# Fitting a nanobody to a cyanobacterial restriction endonuclease

The site on this restriction endonuclease from Cyanophyceae mixes hydrophobic and charged side chains on helices with loops rich in asparagine, glutamine and serine. A binder has to cover the nonpolar surface while replacing the hydrogen bonds that buried polar groups lose to water. Every structure and outcome here is a computational prediction, and none comes from an assay.

Target sequence: MITNHNQLLENQEIIRPIDGVDFPLVGSAIAKALAKYLGSIYEDQTWFTNCLAQVGAKALKIEYAFDYSITNSNSLEEEALKCMLLGALENYARSRNIHEIIQPFLQGEKSLQLEAEYFKKWLPSIQDTSQIIGIVPRTWQTVANQVSGNITCNASYPLSEYLGGADCQIIAGNTLIDVRTTAKKRPFSLENFYQQISYVLLDSNDTYSINQLVWFYSRQQSVFFYPTNKIFRDLQATREEFKKMILDNYHINRLAEQNKCLYLPQ

Starting nanobody: EVQLLESGGGEVQPGGSLRLSCAASGFKSRKRVMHWYRQAPGKQREWVSTIDRKGKTYYAESVKGRFTISRDNAKNTLYLQMSSLRAEDTAVYYCARPRRRNRPGFVWGQGTLVTVKP

Here is the predicted structure of the unmutated complex.
């Protein structure tokens, strides 16, 4: 699986980053752009319900920034800016760090204009995000017939708190989607694979009934699709074993933190 | 019963134009996302164009600027206006929509053949 991804991807012509790009912000923006697009084509008008961007906007008392950002756009550049704002609001919800791009809304601005002097520094990221957004429909359509609606952004899992707040980027129906926005020629790794696997296993109550995985490589304009029955022989048994390992490690670590005089073997 | 019936295919010279139609029955096409796909001989079916419920349109890069997707709500019909046709546009063209109840897979029509003669 891992070797096959990289072997197929390394010969693809990639969308190269623009100089001066805020890579984390662009990556977050592309994940939001995909979620918005999936909401459109799978006829889900509530794709944004309970998303972390909304939580972040509410916490900052700038809900109108969120409301602006989920609306339709007249250009790819406007859509890129909106997706970057959603990414920044979500980041605040996760980390309490205020990204500079949301500053005008904190000062009462109800909308953003691309020509504003304030946003001149973000132009490379807007342009980079715009070129990637433009290829999302073509790239997704290779698997569109195999996926369904009910879009969930930033799904919450019962075991995620024991791992320090793990969550996935997008669930579409029963499909777990990992969005990768990187210029690497060999972007897939064992760490990436196990991270996706862990999200399936963290859903210990099978709330989302995940039965297929997707890796979306935005700059490589490629998507990989795998049914979970080609990955797990017995998903539920694997979930129970994974749950036990997490809880055992969590309890051991908390005991060690609470009792520094505890003499554990090394 | 839900049905999609394509028509308007035929033979055309390079640089020519055709308008494909997809008559929908059993549902209202204006309330659904609608797609055009095509399949050339010996190749996989590939996406051509999409029109969403709000009327926003999307195109494959190979057809952008040459093809226009639209629909006529009164006739419950989806269209693909094709211009500046090339030999590589030769394919069976299919219309499609998502299934109800958020199930994977599309409802497909029978297809209509477009042949661009060299």
């Amino acid at each position: 699986m891992i070797t096959n991804h990289n072997q197929l991807l390394e010969n693809q012509e990639i969308i190269r980053p623009i100089d001066g790009v805020d890579f984390p912000l662009v990556g977050s923006a592309i994940a939001k752009a995909l979620a918005k697009y999936l909401g459109s084509i799978y006829e889900d008008q509530t794709w944004f319900t309970n998303c972390l961007a909304q939580v972040g906007a509410k916490a900052l008392k700038i809900e109108y920034a969120f409301d602006y950002s989920i609306t339709n756009s007249n250009s790819l550049e406007e859509e890129a800016l909106k997706c970057m704002l959603l990414g920044a609001l979500e980041n605040y919800a996760r980390s309490r760090n205020i990204h500079e791009i949301i500053q005008p809304f904190l000062q009462g601005e109800k909308s953003l204009q691309l020509e504003a002097e304030y946003f001149k520094k973000w132009l490379p990221s807007i342009q980079d995000t715009s070129q990637i957004i433009g290829i999302v429909p073509r790239t997704w359509q290779t698997v569109a017939n195999q996926v369904s609606g009910n879009i969930t952004c930033n799904a919450s899992y019962p075991l995620s708190e024991y791992l320090g707040g793990a969550d996935c980027q997008i669930i579409a129906g029963n499909t777990l989607i990992d969005v990768r926005t990187t210029a690497k020629k060999r972007p897939f790794s064992l760490e990436n694979f196990y991270q996706q696997i862990s999200y399936v296993l963290l859903d210990s109550n099978d709330t989302y009934s995940i039965n297929q995985l997707v890796w979306f490589y935005s700059r490589q304009q490629s998507v990989f699709f795998y049914p979970t029955n080609k990955i797990f022989r017995d998903l539920q048994a694997t979930r129970e074993e994974f749950k036990k390992m997490i809880l055992d490690n969590y309890h051991i670590n908390r005991l060690a933190e609470q009792n520094k005089c505890l003499y554990l073997p090394q | 019963e839900v049905q999609l019936l394509e028509s308007g295919g035929g033979e055309v010279q390079p640089g020519g134009s055709l308008r494909l139609s997809c008559a929908a029955s059993g549902f209202k096409s204006r309330k659904r996302v609608m797609h055009w796909y095509r399949q050339a001989p010996g190749k996989q079916r590939e996406w051509v164009s999409t029109i969403d419920r709000k009327g926003k349109t999307y195109y494959a890069e190979s057809v952008k600027g040459r093809f226009t997707i639209s629909r006529d709500n009164a006739k419950n019909t989806l269209y693909l206006q094709m211009s500046s046709l090339r030999a590589e546009d030769t394919a069976v063209y299919y219309c499609a929509r998502p299934r109800r109840r958020n199930r994977p897979g599309f409802v497909w029509g029978q297809g209509t053949l477009v042949t661009v003669k060299p």

Numbering runs sequentially along each chain, not by an antibody scheme. Mutations are always in the binder, and each variant is built from and compared with the working design, the best so far.

## R32N/P104G

Consider R32N/P104G. In CDR1, R32 forms a salt bridge with target E43, while P104 in CDR3 rests against target Q146 and V147. Relative to the working design, predicted affinity is sharply lowered. No reliable bound arrangement emerges. Losing the charge pair or loosening CDR3 could each be responsible.

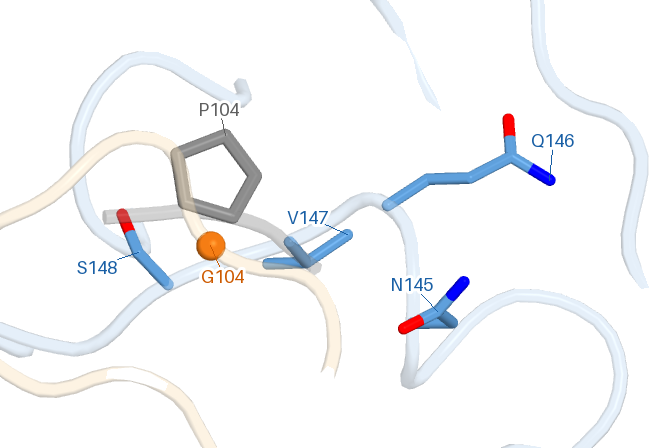
P104G is overlaid on the earlier pose beside target N145 to S148, with the old side chain gray, the new residue orange and the target blue. In every panel, a dashed line is a polar contact in that particular model; the description keeps to bonds found in a majority of the models.

## K54N/R100G

K54 in CDR2 grazes target Q45 and N72, and R100 in CDR3 has no lasting partner. K54N/R100G, when placed in the working design, shifts predicted binding favorably, and both mutations are kept. N54 only brushes target N72 and G100 stays unengaged, but binder R101 now meets target D44, and binder P104 meets target S148. Shedding one or both long cationic side chains may let the loops settle closer.

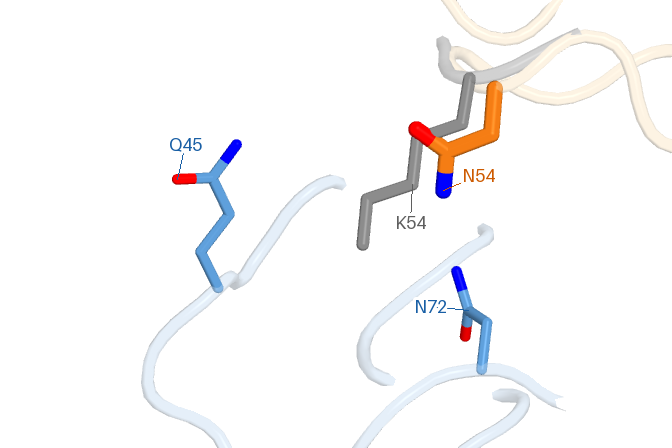
K54N is shown with target Q45 and N72.

## K31H

A note on K31H, which replaces a CDR1 lysine in faint contact with target E43: predicted binding goes down. Histidine makes the same marginal contact, so the contacts do not explain the loss.

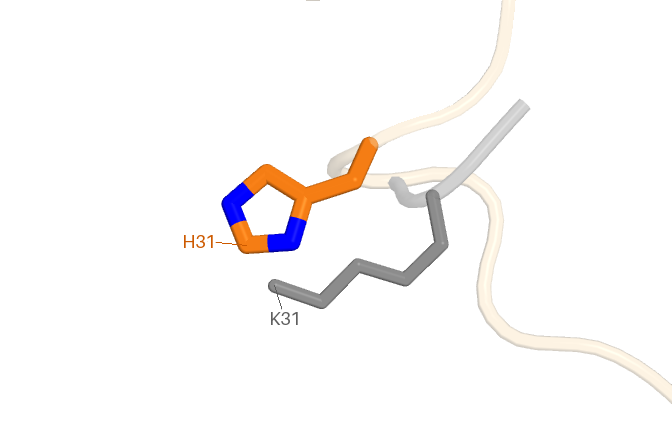
K31H is shown with no target residue near enough to draw.

## K31S

Consider K31S, which puts a small hydroxyl side chain where lysine skims target E43. Computed affinity is lowered, and K31 stays. Serine also skims that glutamate. Both replacements give up a full positive charge, so lysine may supply attraction at a distance.

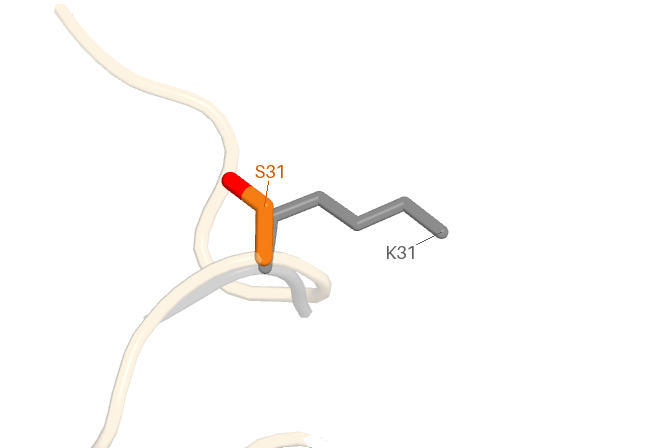
K31S is shown with no target residue in drawing range.

## K56L/R101K

K56 in CDR2 has no steady partner, while R101 in CDR3 hydrogen-bonds to the backbone of target E43 and lies against target D44. In the working design, K56L/R101K shifts modelled binding favorably, and both are carried forward.

The nanobody repositions. L56 packs against target S75, L76 and E79. K101 contacts target Y42 and G149 and makes backbone hydrogen bonds with target S148 and G149. Binder V33 trades target E43 for S40, binder R53 gains a backbone hydrogen bond to that serine, binder T50 reaches target P137, and binder W47 leaves target Q141. New hydrophobic packing and loop pairing may both contribute.

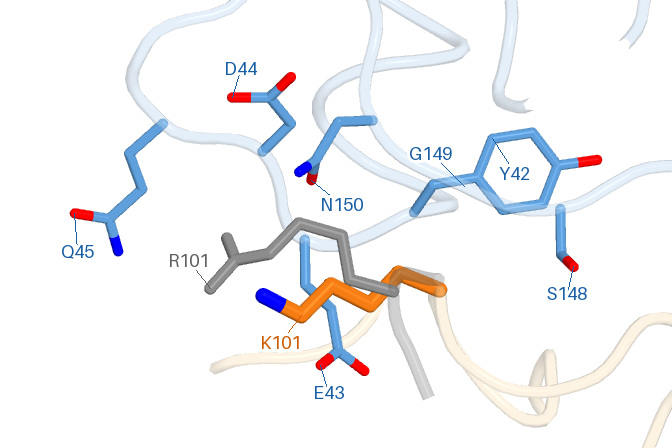
R101K is shown with target Y42 to Q45 and S148 to N150.

## L56V

A note on L56V, which shortens the side chain lying on target S75, L76 and E79: predicted binding falls steeply. Valine holds none of these contacts, and those just gained by binder V33, T50 and R53 disappear. New interactions, including a salt bridge from binder E61 to target R138, do not compensate. Leucine's reach probably helps hold the whole orientation, and it stays.

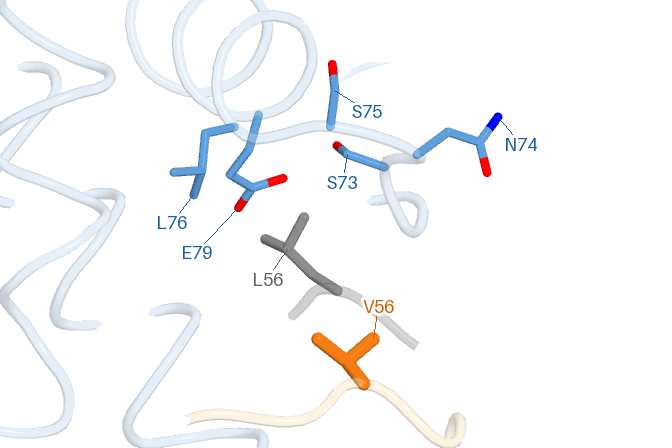
L56V is shown with target S73 to L76 and E79.

## T57I

Consider T57I, at a CDR2 position that just reaches target L76. Predicted affinity is raised, and I57 joins the working design. Isoleucine also only grazes that leucine, and binder R53 and K101 lose some contacts, so the interface offers no clear explanation. A more hydrophobic beta-branched residue might support the strand between binder L56 and Y58.

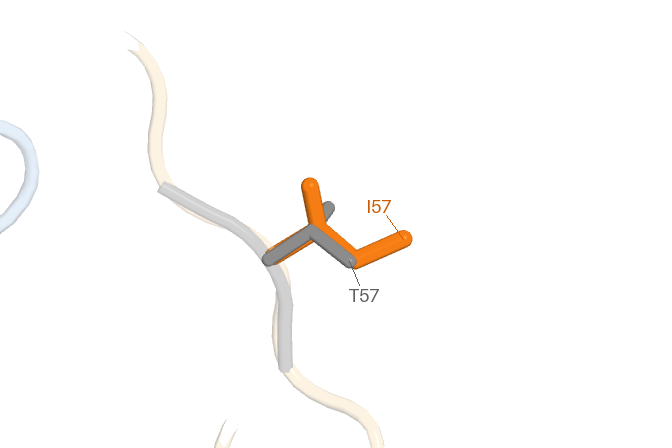
T57I is shown with no target residue close enough to include.

## Y58R/R97Q

Y58 in CDR2 covers target L76, I133, G134 and P137, while R97 in CDR3 brushes target E43. Y58R/R97Q shifts computed binding unfavorably and is set aside. R58 retains target G134 and P137 and hydrogen-bonds to the I133 backbone, but loses the packing on L76 and I133. Q97 has no stable contact. Poorer hydrophobic coverage is a plausible cause, though removing a charge near target E43 could also matter.

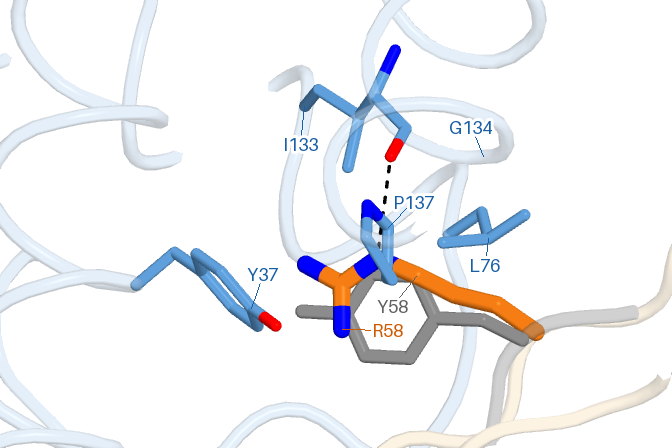
Y58R is shown with target Y37, L76, I133, G134 and P137.

## N54D/P98Y

A note on N54D/P98Y, where N54 now rests on target N72 and P98 in CDR3 on target I41: predicted binding stays about level, so the working design is unchanged. D54 adds a hydrogen bond to target N72, and Y98 spans target I41 and A144. Binder G100 and K101 gain contacts with target S148 and G149, while binder R53 lets go of target S40. The gains and losses may cancel.

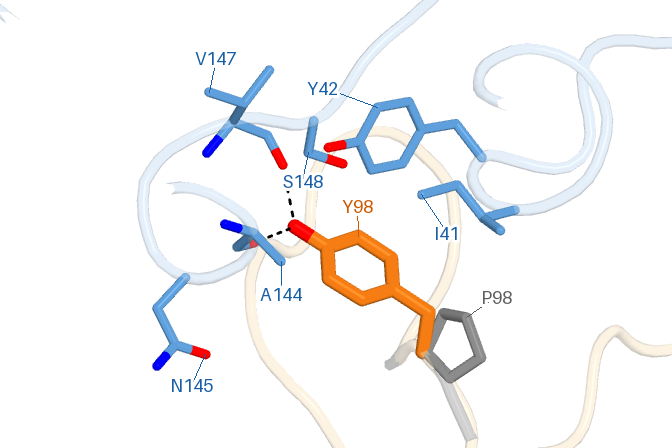
P98Y is shown with target I41, Y42, A144, N145, V147 and S148.

## T50W

Consider T50W, which enlarges a small CDR2 residue sitting against target P137. Modelled affinity is greatly lowered, and no convincing complex forms. Binder W47 and Y58 already touch that proline, probably leaving too little room for an indole ring.

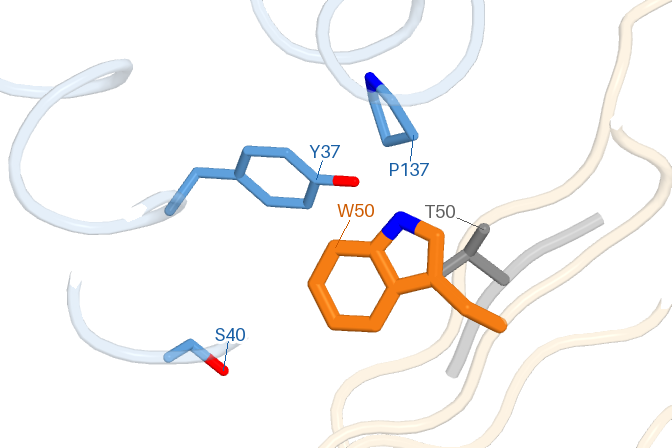
T50W is shown with target Y37, S40 and P137.

## G105L

G105 in CDR3 shares a backbone-to-backbone hydrogen bond with target A144. G105L, placed in the working design, shifts predicted binding very unfavorably. The nanobody's placement becomes uncertain. Such a close approach between main chains may depend on glycine's small size or its unusual backbone angles.

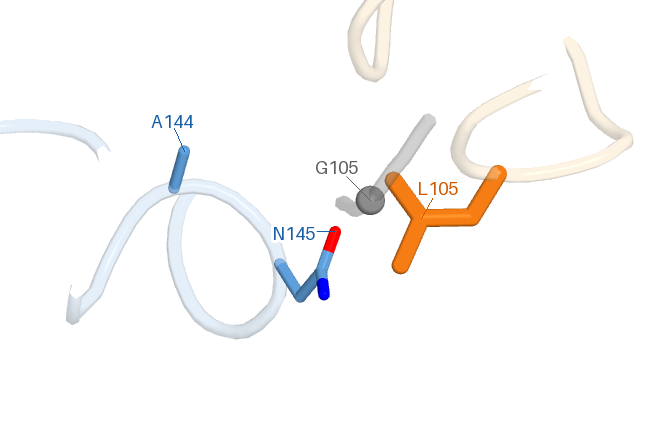
G105L is shown with target A144 and N145.

## Y58S

A note on Y58S, which removes the ring covering target L76, I133, G134 and P137: computed binding drops sharply. No dependable binding mode remains. Serine retains a hydroxyl but little bulk, and together with the milder loss in the arginine variant this suggests that the patch needs broad side-chain coverage.

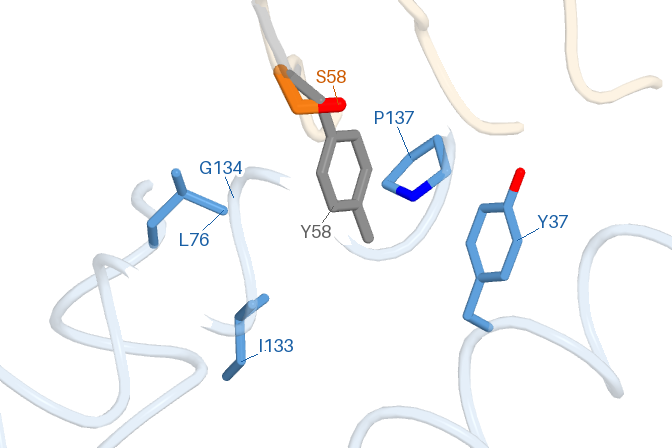
Y58S is overlaid on the earlier pose with target Y37, L76, I133, G134 and P137.

## N54L

Consider N54L, which swaps the amide beside target N72 for a hydrocarbon of similar size. Predicted affinity is lowered severely, and the complex cannot be modelled with confidence. Leucine may shield the target's amide from water without offering a hydrogen bond in return.

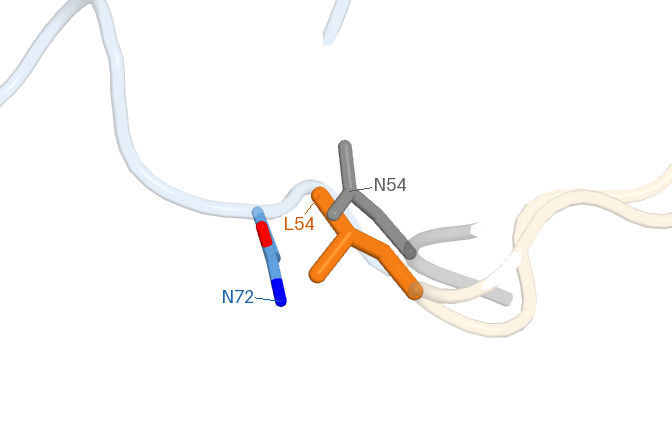
N54L is overlaid on the earlier pose with target N72.

## L56Y

L56 lies against target S75, L76 and E79. Introducing L56Y shifts modelled binding strongly for the worse, leaving no trustworthy bound structure. Tyrosine is probably too bulky where valine is too short, which points to a narrow size preference.

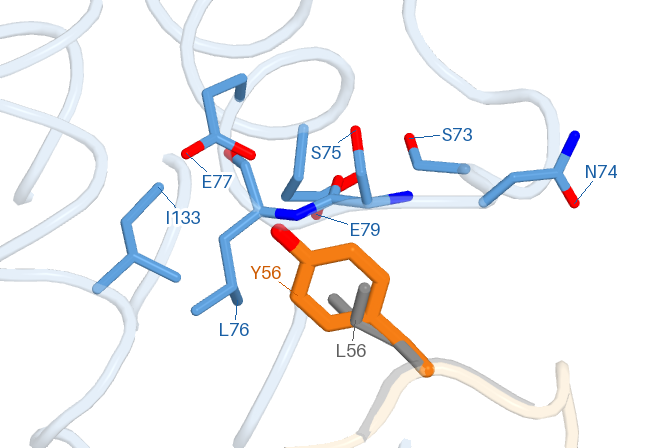
L56Y is overlaid on the earlier pose with target S73 to E77, E79 and I133.

## P98Y

A note on P98Y alone, replacing the proline that touches target I41: predicted binding goes up, and the mutation is kept. Y98 packs against target I41, W140 and A144, likely burying nonpolar surface beyond proline's reach. Binder N54 gains a hydrogen bond to target N72, and binder K101 regains target Y42 and S148, although binder R53 loses its backbone bond to target S40. This variant differs from N54D/P98Y only at position 54, so aspartate appears to offset tyrosine's benefit in that pair.

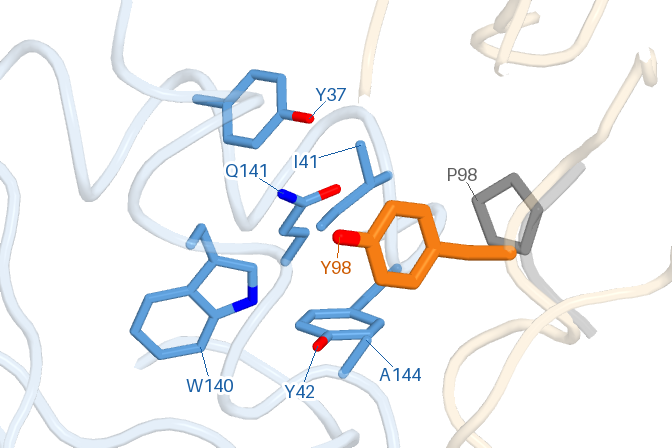
P98Y is shown with target Y37, I41, Y42, W140, Q141 and A144.

## The resulting design

The best design carries K54N/K56L/T57I/P98Y/R100G/R101K. It is predicted to bind far better than the start, with a confidently modelled interface.

Final sequence: EVQLLESGGGEVQPGGSLRLSCAASGFKSRKRVMHWYRQAPGKQREWVSTIDRNGLIYYAESVKGRFTISRDNAKNTLYLQMSSLRAEDTAVYYCARYRGKNRPGFVWGQGTLVTVKP

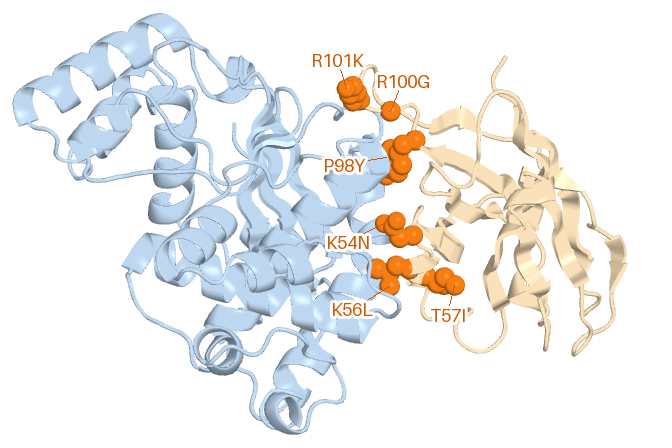
The whole complex shows the target in pale blue, the binder in pale orange and the mutated side chains as orange spheres.

## What this target wants

The predictions favor well-fitted hydrophobic side chains against the helices: binder L56 on target S75, L76 and E79, binder Y58 across target L76, I133, G134 and P137, and binder Y98 on target I41, W140 and A144. They also prefer isoleucine to threonine at binder position 57.

Around this packing, they favor polar partners: a neutral amide at binder 54 for target N72, positive charge at binder 31 and probably 32 near target E43, and backbone pairing from binder K101 and G105 to target G149 and A144. Binder framework residues Y37 and W47 also contact the target helix spanning P137 to Q141, but are untested.

The predictions argue against bulk at binder positions 50 and 105, a shorter or aromatic residue at 56, loss of the ring at 58, and leucine or aspartate at 54.